# Minibinder variants against Altered inheritance of mitochondria protein 24

The target is Altered inheritance of mitochondria protein 24, mitochondrial.

Target sequence: MEMAGRLPKPDRTNLGAGDLGGLTLVPGLCKFGSDVTIPTDCTINGSSTDTWIFQVTGNLIMAANMRIALIGGAKASNIVWQVAGYVEVEAGAHMEGILLVKTAAHFRTGSSLNGRILAQTAVALQSSTVTQPTQPDLRRILAQTADILV

Starting binder: DDEEELKEVLELLVEKSNSPAEFMDKVFSLIEIVLSKLKSSKDQKDFMDMFFDVFPYGFEVFVHEKVNN

Predicted complex (target, then binder):
């Protein structure tokens, strides 16, 4: 069923040509065919029920000492960064949201995340703070899970 | 087919979730329980490799059904 199976259409494509520094990001789905950089402070503005989904084909790189600020009622739990490459959060930078990373996530010295990380190959934290850490003991039992979660 | 079964489970998790937070909580819970039932490091690694191959599909279903609808 071609019509029934269509993928979601993004609200924005290649916002800022992949450079999110200095922008105020409004709710919705944003897709990037490239790397995404946050070379300066960036703001996420919305309500507590709004969602932000960023789908990045390349790498996500946040420059040292820069911050993502949540304003209005925006919640980190409603912000998702789906990254097909790696994530690099440079020294002292502060990131917000859930990071779904195909390869590796690197948090340099003094950097921080308010959110969670799911990375396939590695999560490297160099004296970094993750406020809502990935559940530490993800262990055991597929068949029982399927029964419980349905 | 283990991958097909995982896709079906993820679709059910999408159906039962109304936000990214709720969906990801259920996904992390799924991983935790599956890994707790597997007895060897090899089996645990094999599951996680399969999960990462399949999960992008599950997340795109979530986006399609819960963000743009």
């Amino acid at each position: 069923m071609e019509m029934a199976g269509r993928l979601p259409k993004p609200d924005r494509t290649n916002l800022g040509a992949g450079d999110l520094g200095g922008l105020t990001l409004v709710p919705g789905l944003c897709k990037f065919g490239s790397d995404v950089t946050i070379p300066t402070d960036c703001t996420i503005n919305g309500s507590s029920t709004d969602t932000w989904i960023f789908q990045v084909t390349g790498n996500l790189i946040m420059a040292a000492n820069m911050r993502i600020a949540l304003i209005g009622g925006a919640k980190a739990s409603n912000i998702v960064w789906q990254v097909a490459g790696y994530v690099e959060v440079e020294a002292g930078a502060h990131m917000e949201g859930i990071l779904l990373v195909k390869t590796a996530a690197h948090f340099r010295t003094g950097s921080s995340l308010n959110g969670r990380i799911l990375a396939q190959t590695a999560v490297a934290l160099q004296s970094s703070t993750v406020t809502q850490p990935t559940q530490p003991d993800l262990r055991r039992i597929l068949a029982q899970t399927a029964d419980i979660l349905v | 087919d283990d991958e097909e079964e995982l896709k079906e489970v993820l679709e059910l998790l999408v159906e039962k979730s109304n936000s990214p937070a709720e969906f990801m909580d259920k996904v992390f819970s799924l991983i935790e329980i599956v890994l707790s039932k597997l007895k060897s490091s090899k089996d645990q690694k094999d599951f996680m490799d399969m999960f990462f191959d399949v999960f992008p599909y599950g997340f795109e279903v979530f986006v399609h059904e819960k963000v743009n609808n």

All structures and binding outcomes here come from computational prediction, and none has been measured.

## Helix 2, helix 3 and the binder's tail

The first design puts S36A in binder helix 2, and predicted binding is unchanged. The binder has no reliable placement on the target with or without the serine hydroxyl, so the starting sequence remains the running best.

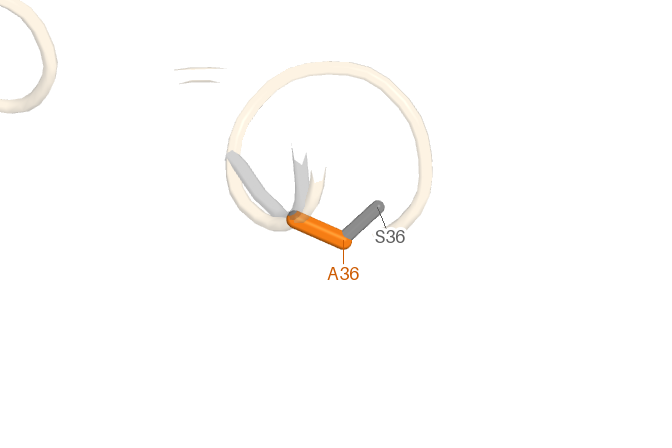
S36A, with the old binder overlaid on the new pose and no target residue near enough to draw; close-ups show the old side chain in gray, the new in orange and target residues in blue. These views use one predicted model apiece and draw its polar contacts as dashes; some don't hold up in repeat predictions, and the text doesn't count them.

E60N, in helix 3, also leaves predicted binding about where it was. Removing this negative charge does not settle the binder into a defined orientation.

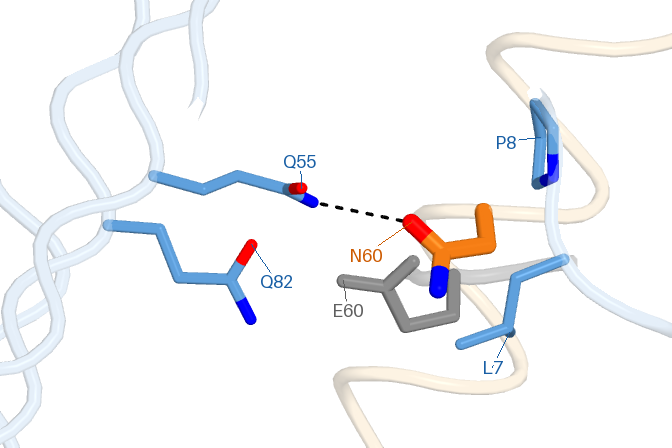
E60N, with target Leu7, Pro8, Gln55 and Gln82.

Further along that helix, H64F is expected to make little difference to affinity. Phenylalanine offers a more hydrophobic ring, but the docking is too uncertain to assign it a partner.

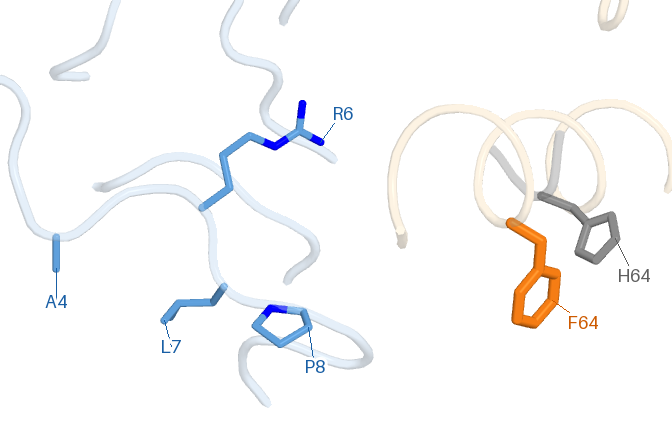
H64F, with target Ala4, Arg6, Leu7 and Pro8.

With D25T in helix 2, predicted binding is again unchanged. A carboxylate gives way to a small neutral side chain, and the complex stays poorly defined.

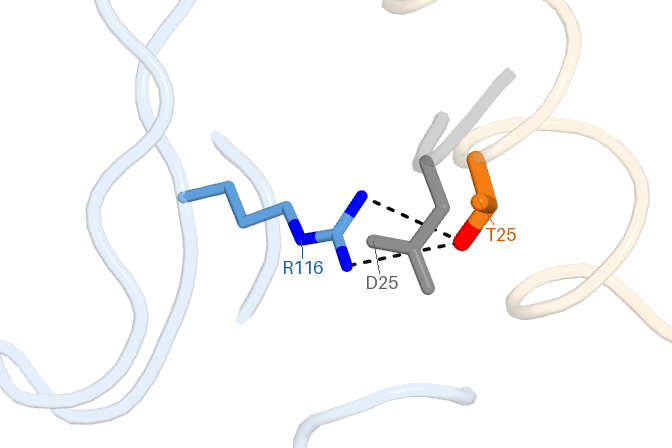
D25T, with target Arg116.

V34L has no appreciable effect on predicted affinity. It lengthens a hydrophobic side chain in helix 2, but neither version gives contacts we can trust.

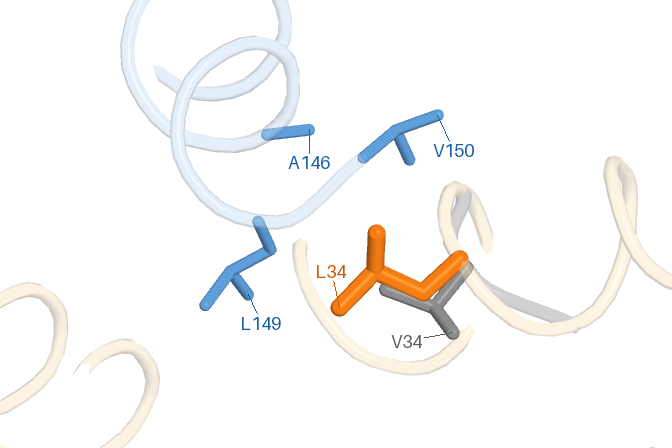
V34L, with the old binder overlaid on the new pose, and target Ala146, Leu149 and Val150.

At the start of helix 2, P20A leaves predicted binding unchanged. Trading the proline ring for a methyl group frees the backbone, yet the binder still finds no clear site.

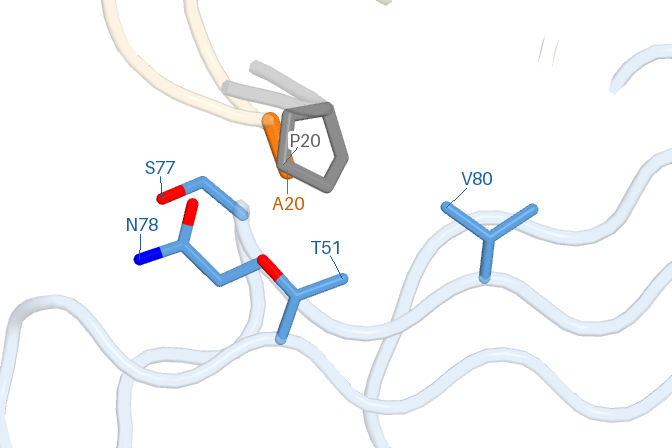
P20A, with target Thr51, Ser77, Asn78 and Val80.

The next design returns to position 36 with S36Y, and expected affinity holds level. A large aromatic residue does no more to fix the binder's placement than alanine does.

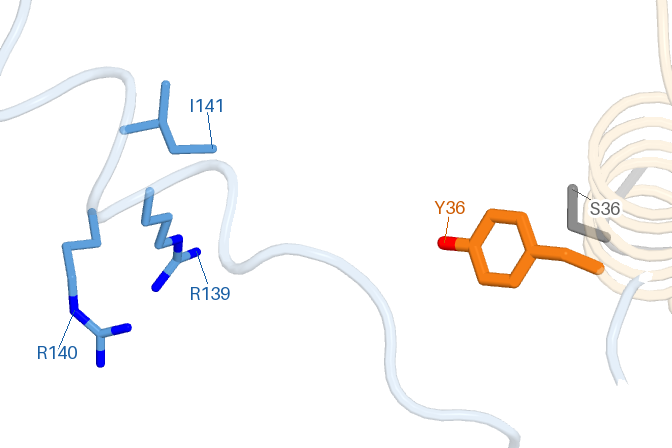
S36Y, with target Arg139, Arg140 and Ile141.

F52I, in helix 3, is expected to reduce affinity, so Phe52 stays. The aromatic ring may offer something a smaller, branched side chain cannot, but with neither design reliably docked, contacts cannot explain the loss.

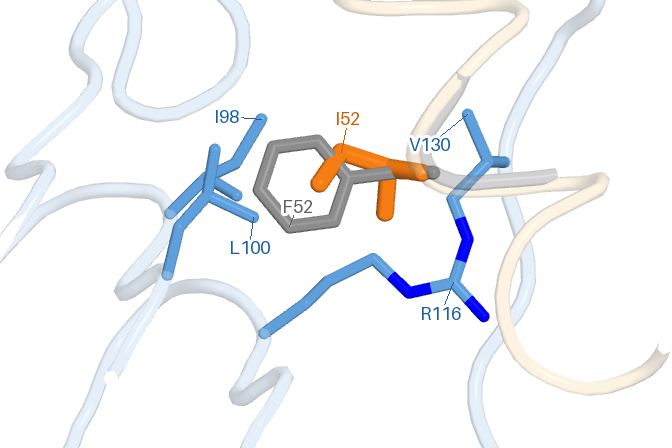
F52I, with the old binder overlaid on the new pose, and target Ile98, Leu100, Arg116 and Val130.

For S36N, predicted binding is unchanged and the orientation remains uncertain. Small, aromatic and polar replacements all behave alike, which suggests that position 36 is not what limits this sequence.

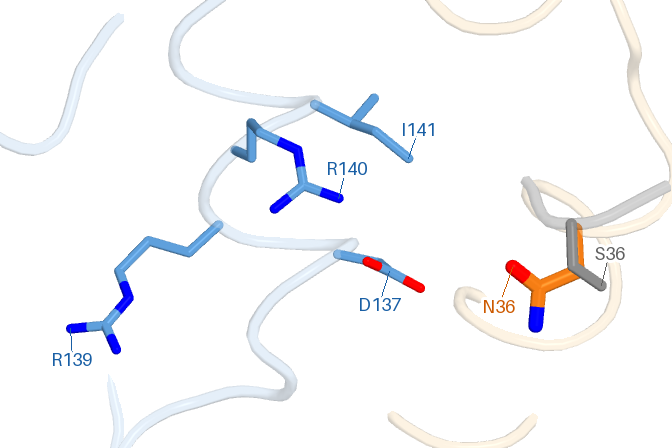
S36N, with target Asp137, Arg139, Arg140 and Ile141.

N68H, in the binder's C-terminal loop, makes no real difference to predicted binding. Neither the amide nor the imidazole yields a well-defined complex, and the running best is still the starting sequence.

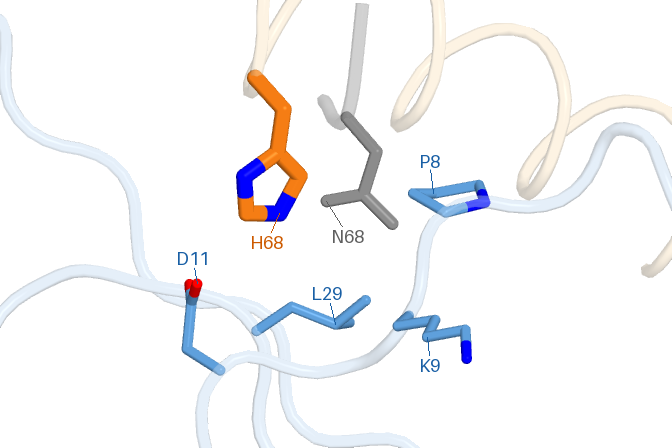
N68H, with target Pro8, Lys9, Asp11 and Leu29.

## The start of helix 2 and the middle of helix 3

With P20L, predicted binding is greatly improved, and this design becomes the running best. The binder, previously without a clear site, now docks with Leu20 against target Thr51, Ile53, Asn78 and Val80, a patch formed mostly by strands.

The isoleucine, the valine and the threonine's methyl group make a natural seat for an aliphatic side chain. Since alanine at position 20 has no effect, losing proline is not enough. The likely benefit is that leucine reaches far enough to cover the patch.

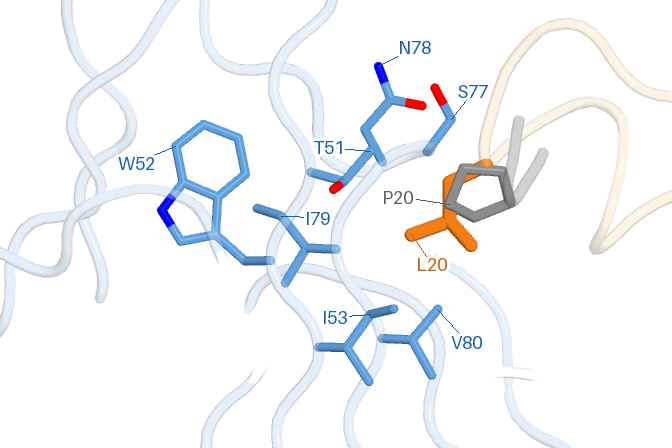
P20L, with target residues including Thr51, Ile53, Asn78 and Val80.

Added to P20L, F52R sharply reduces predicted binding and is not kept. In the running best, binder Phe52 lies against target Leu100, Val101, Lys102 and Gln120. With arginine, the binder no longer docks reliably at all.

A charged guanidinium group is probably costly to bury against leucine and valine. Charge cannot be the whole story, however, because hydrophobic isoleucine also fares worse in the starting sequence. Together, the two results suggest that the ring's size and flat shape matter too.

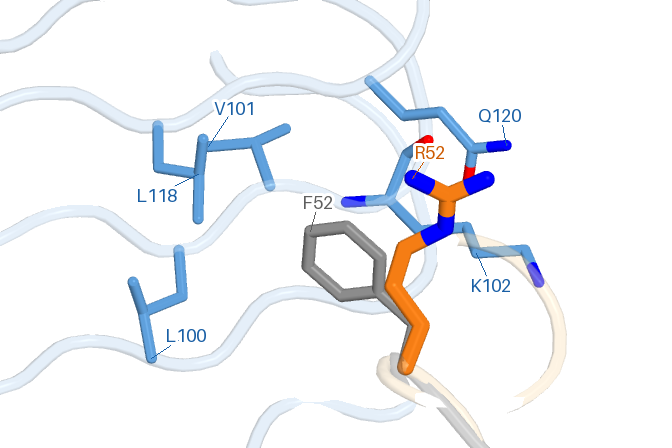
F52R, overlaid on the earlier design's pose, with target Leu100, Val101, Lys102, Leu118 and Gln120.

D49Y is expected to reduce affinity. Binder Asp49 forms a hydrogen bond with Gln120 in a target loop, whereas tyrosine only rests against that residue. The binder also shifts: its Phe51 gains contact with target Leu118, and its Phe52 with Leu118 and Ala119. Meanwhile, binder Met48 leaves target Gln120, and binder Phe62 leaves target Thr51.

The new packing apparently does not repay the lost hydrogen bond and displaced contacts. The running best keeps P20L alone.

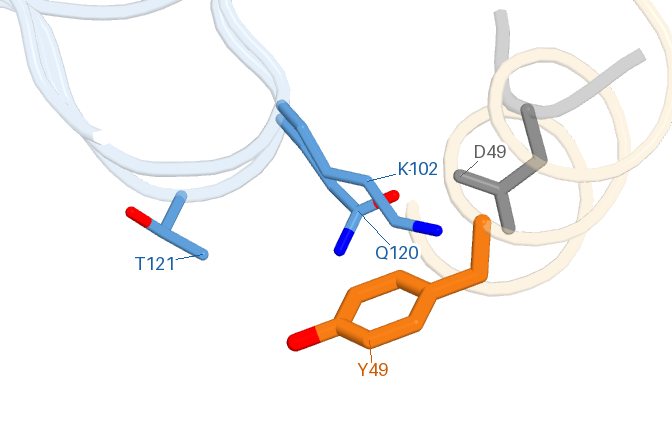
D49Y, with target Lys102, Gln120 and Thr121.

## Helix 3 and the target's strands

F59L is expected to enhance affinity substantially, and it joins P20L in the running best. Binder Phe59 contacts target Ile53, Val80, Gln82 and Leu100, and leucine keeps all of these but Leu100. Elsewhere, binder Phe52 picks up target Leu118, while binder Phe62 loses target Thr51.

A plausible reading is that the ring is too bulky here, and that leucine fits the strand surface better while letting Phe52 pack more fully. A side chain can touch less of the target and still suit it better.

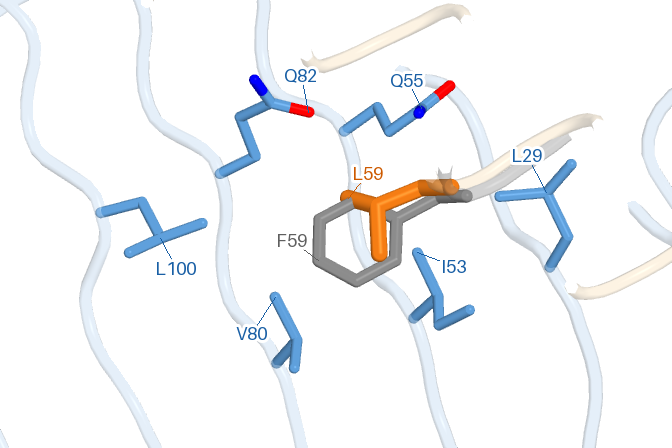
F59L, with target Leu29, Ile53, Gln55, Val80, Gln82 and Leu100.

One helical turn earlier, F55I improves predicted binding and is carried forward as well. Binder Phe55 leans on target Leu100, while isoleucine only grazes Gln82 and Leu100. The binder repositions, bringing its Phe51 onto target Leu118.

Isoleucine's own contacts hardly explain the gain. The effect may be indirect, with the smaller side chain giving neighbouring residues room to settle.

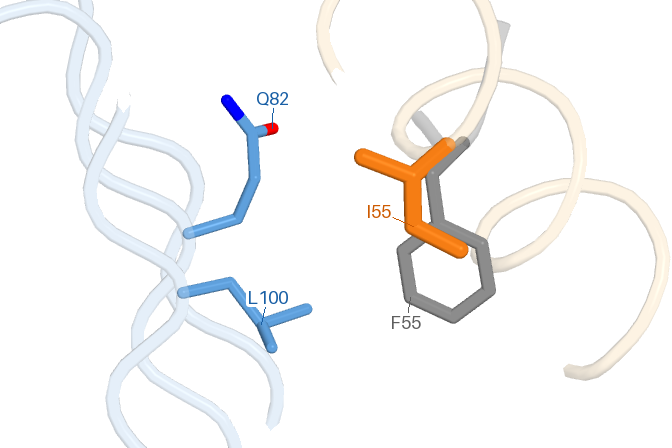
F55I, with target Gln82 and Leu100.

On that background, V54A leaves predicted binding unchanged. Neither valine nor alanine makes a persistent contact with the target, which fits the lack of effect. The running best retains Val54.

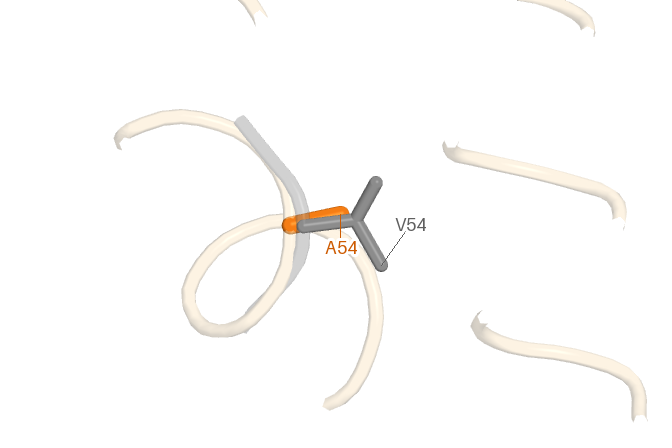
V54A, with no target residue near enough to draw.

## The whole interface

The best design overall carries P20L, F55I and F59L. Its predicted binding is greatly improved over the start, and its interface is modelled with confidence.

Final binder: DDEEELKEVLELLVEKSNSLAEFMDKVFSLIEIVLSKLKSSKDQKDFMDMFFDVIPYGLEVFVHEKVNN

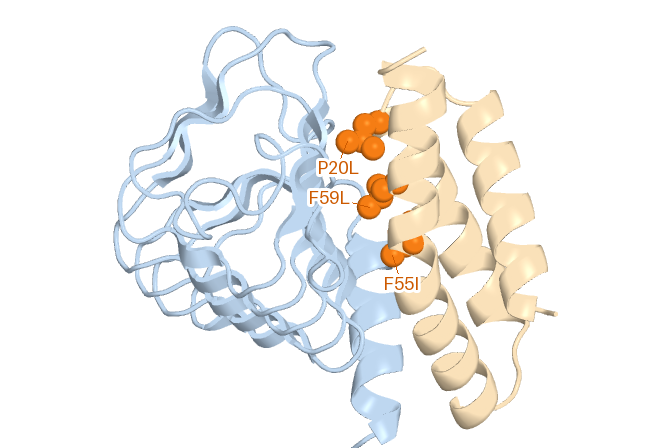
The final complex, with the target in pale blue, the binder in pale orange and the P20L, F55I and F59L side chains as orange spheres.

The predictions favor a binder that lays hydrophobic side chains from two helices across the target's strands. Leucine suits binder positions 20 and 59, which share target Ile53 and Val80. Phenylalanine suits position 52, against target Leu100, Val101 and Leu118. Binder Met24 and Phe28 extend this core over target Ile98, and binder Met48 and Phe51 help cover target Leu118, though none of these four is tested by mutation.

Acidic binder residues border the modelled core. Asp49 forms a salt bridge with target Lys102 and a hydrogen bond with target Gln120. Binder Asp25 and Glu60 pair with target Arg116 and Lys31, respectively. The worth of those last two pairs remains open, since they are mutated only in a binder that has no defined placement.

For predicted affinity, the things to avoid are proline or alanine at 20, arginine or isoleucine at 52, tyrosine at 49 and phenylalanine at 55 or 59. The favored pattern is an aliphatic side chain with enough reach at 20, an aromatic ring at 52, a short acidic residue at 49 and medium-sized aliphatic residues at 55 and 59.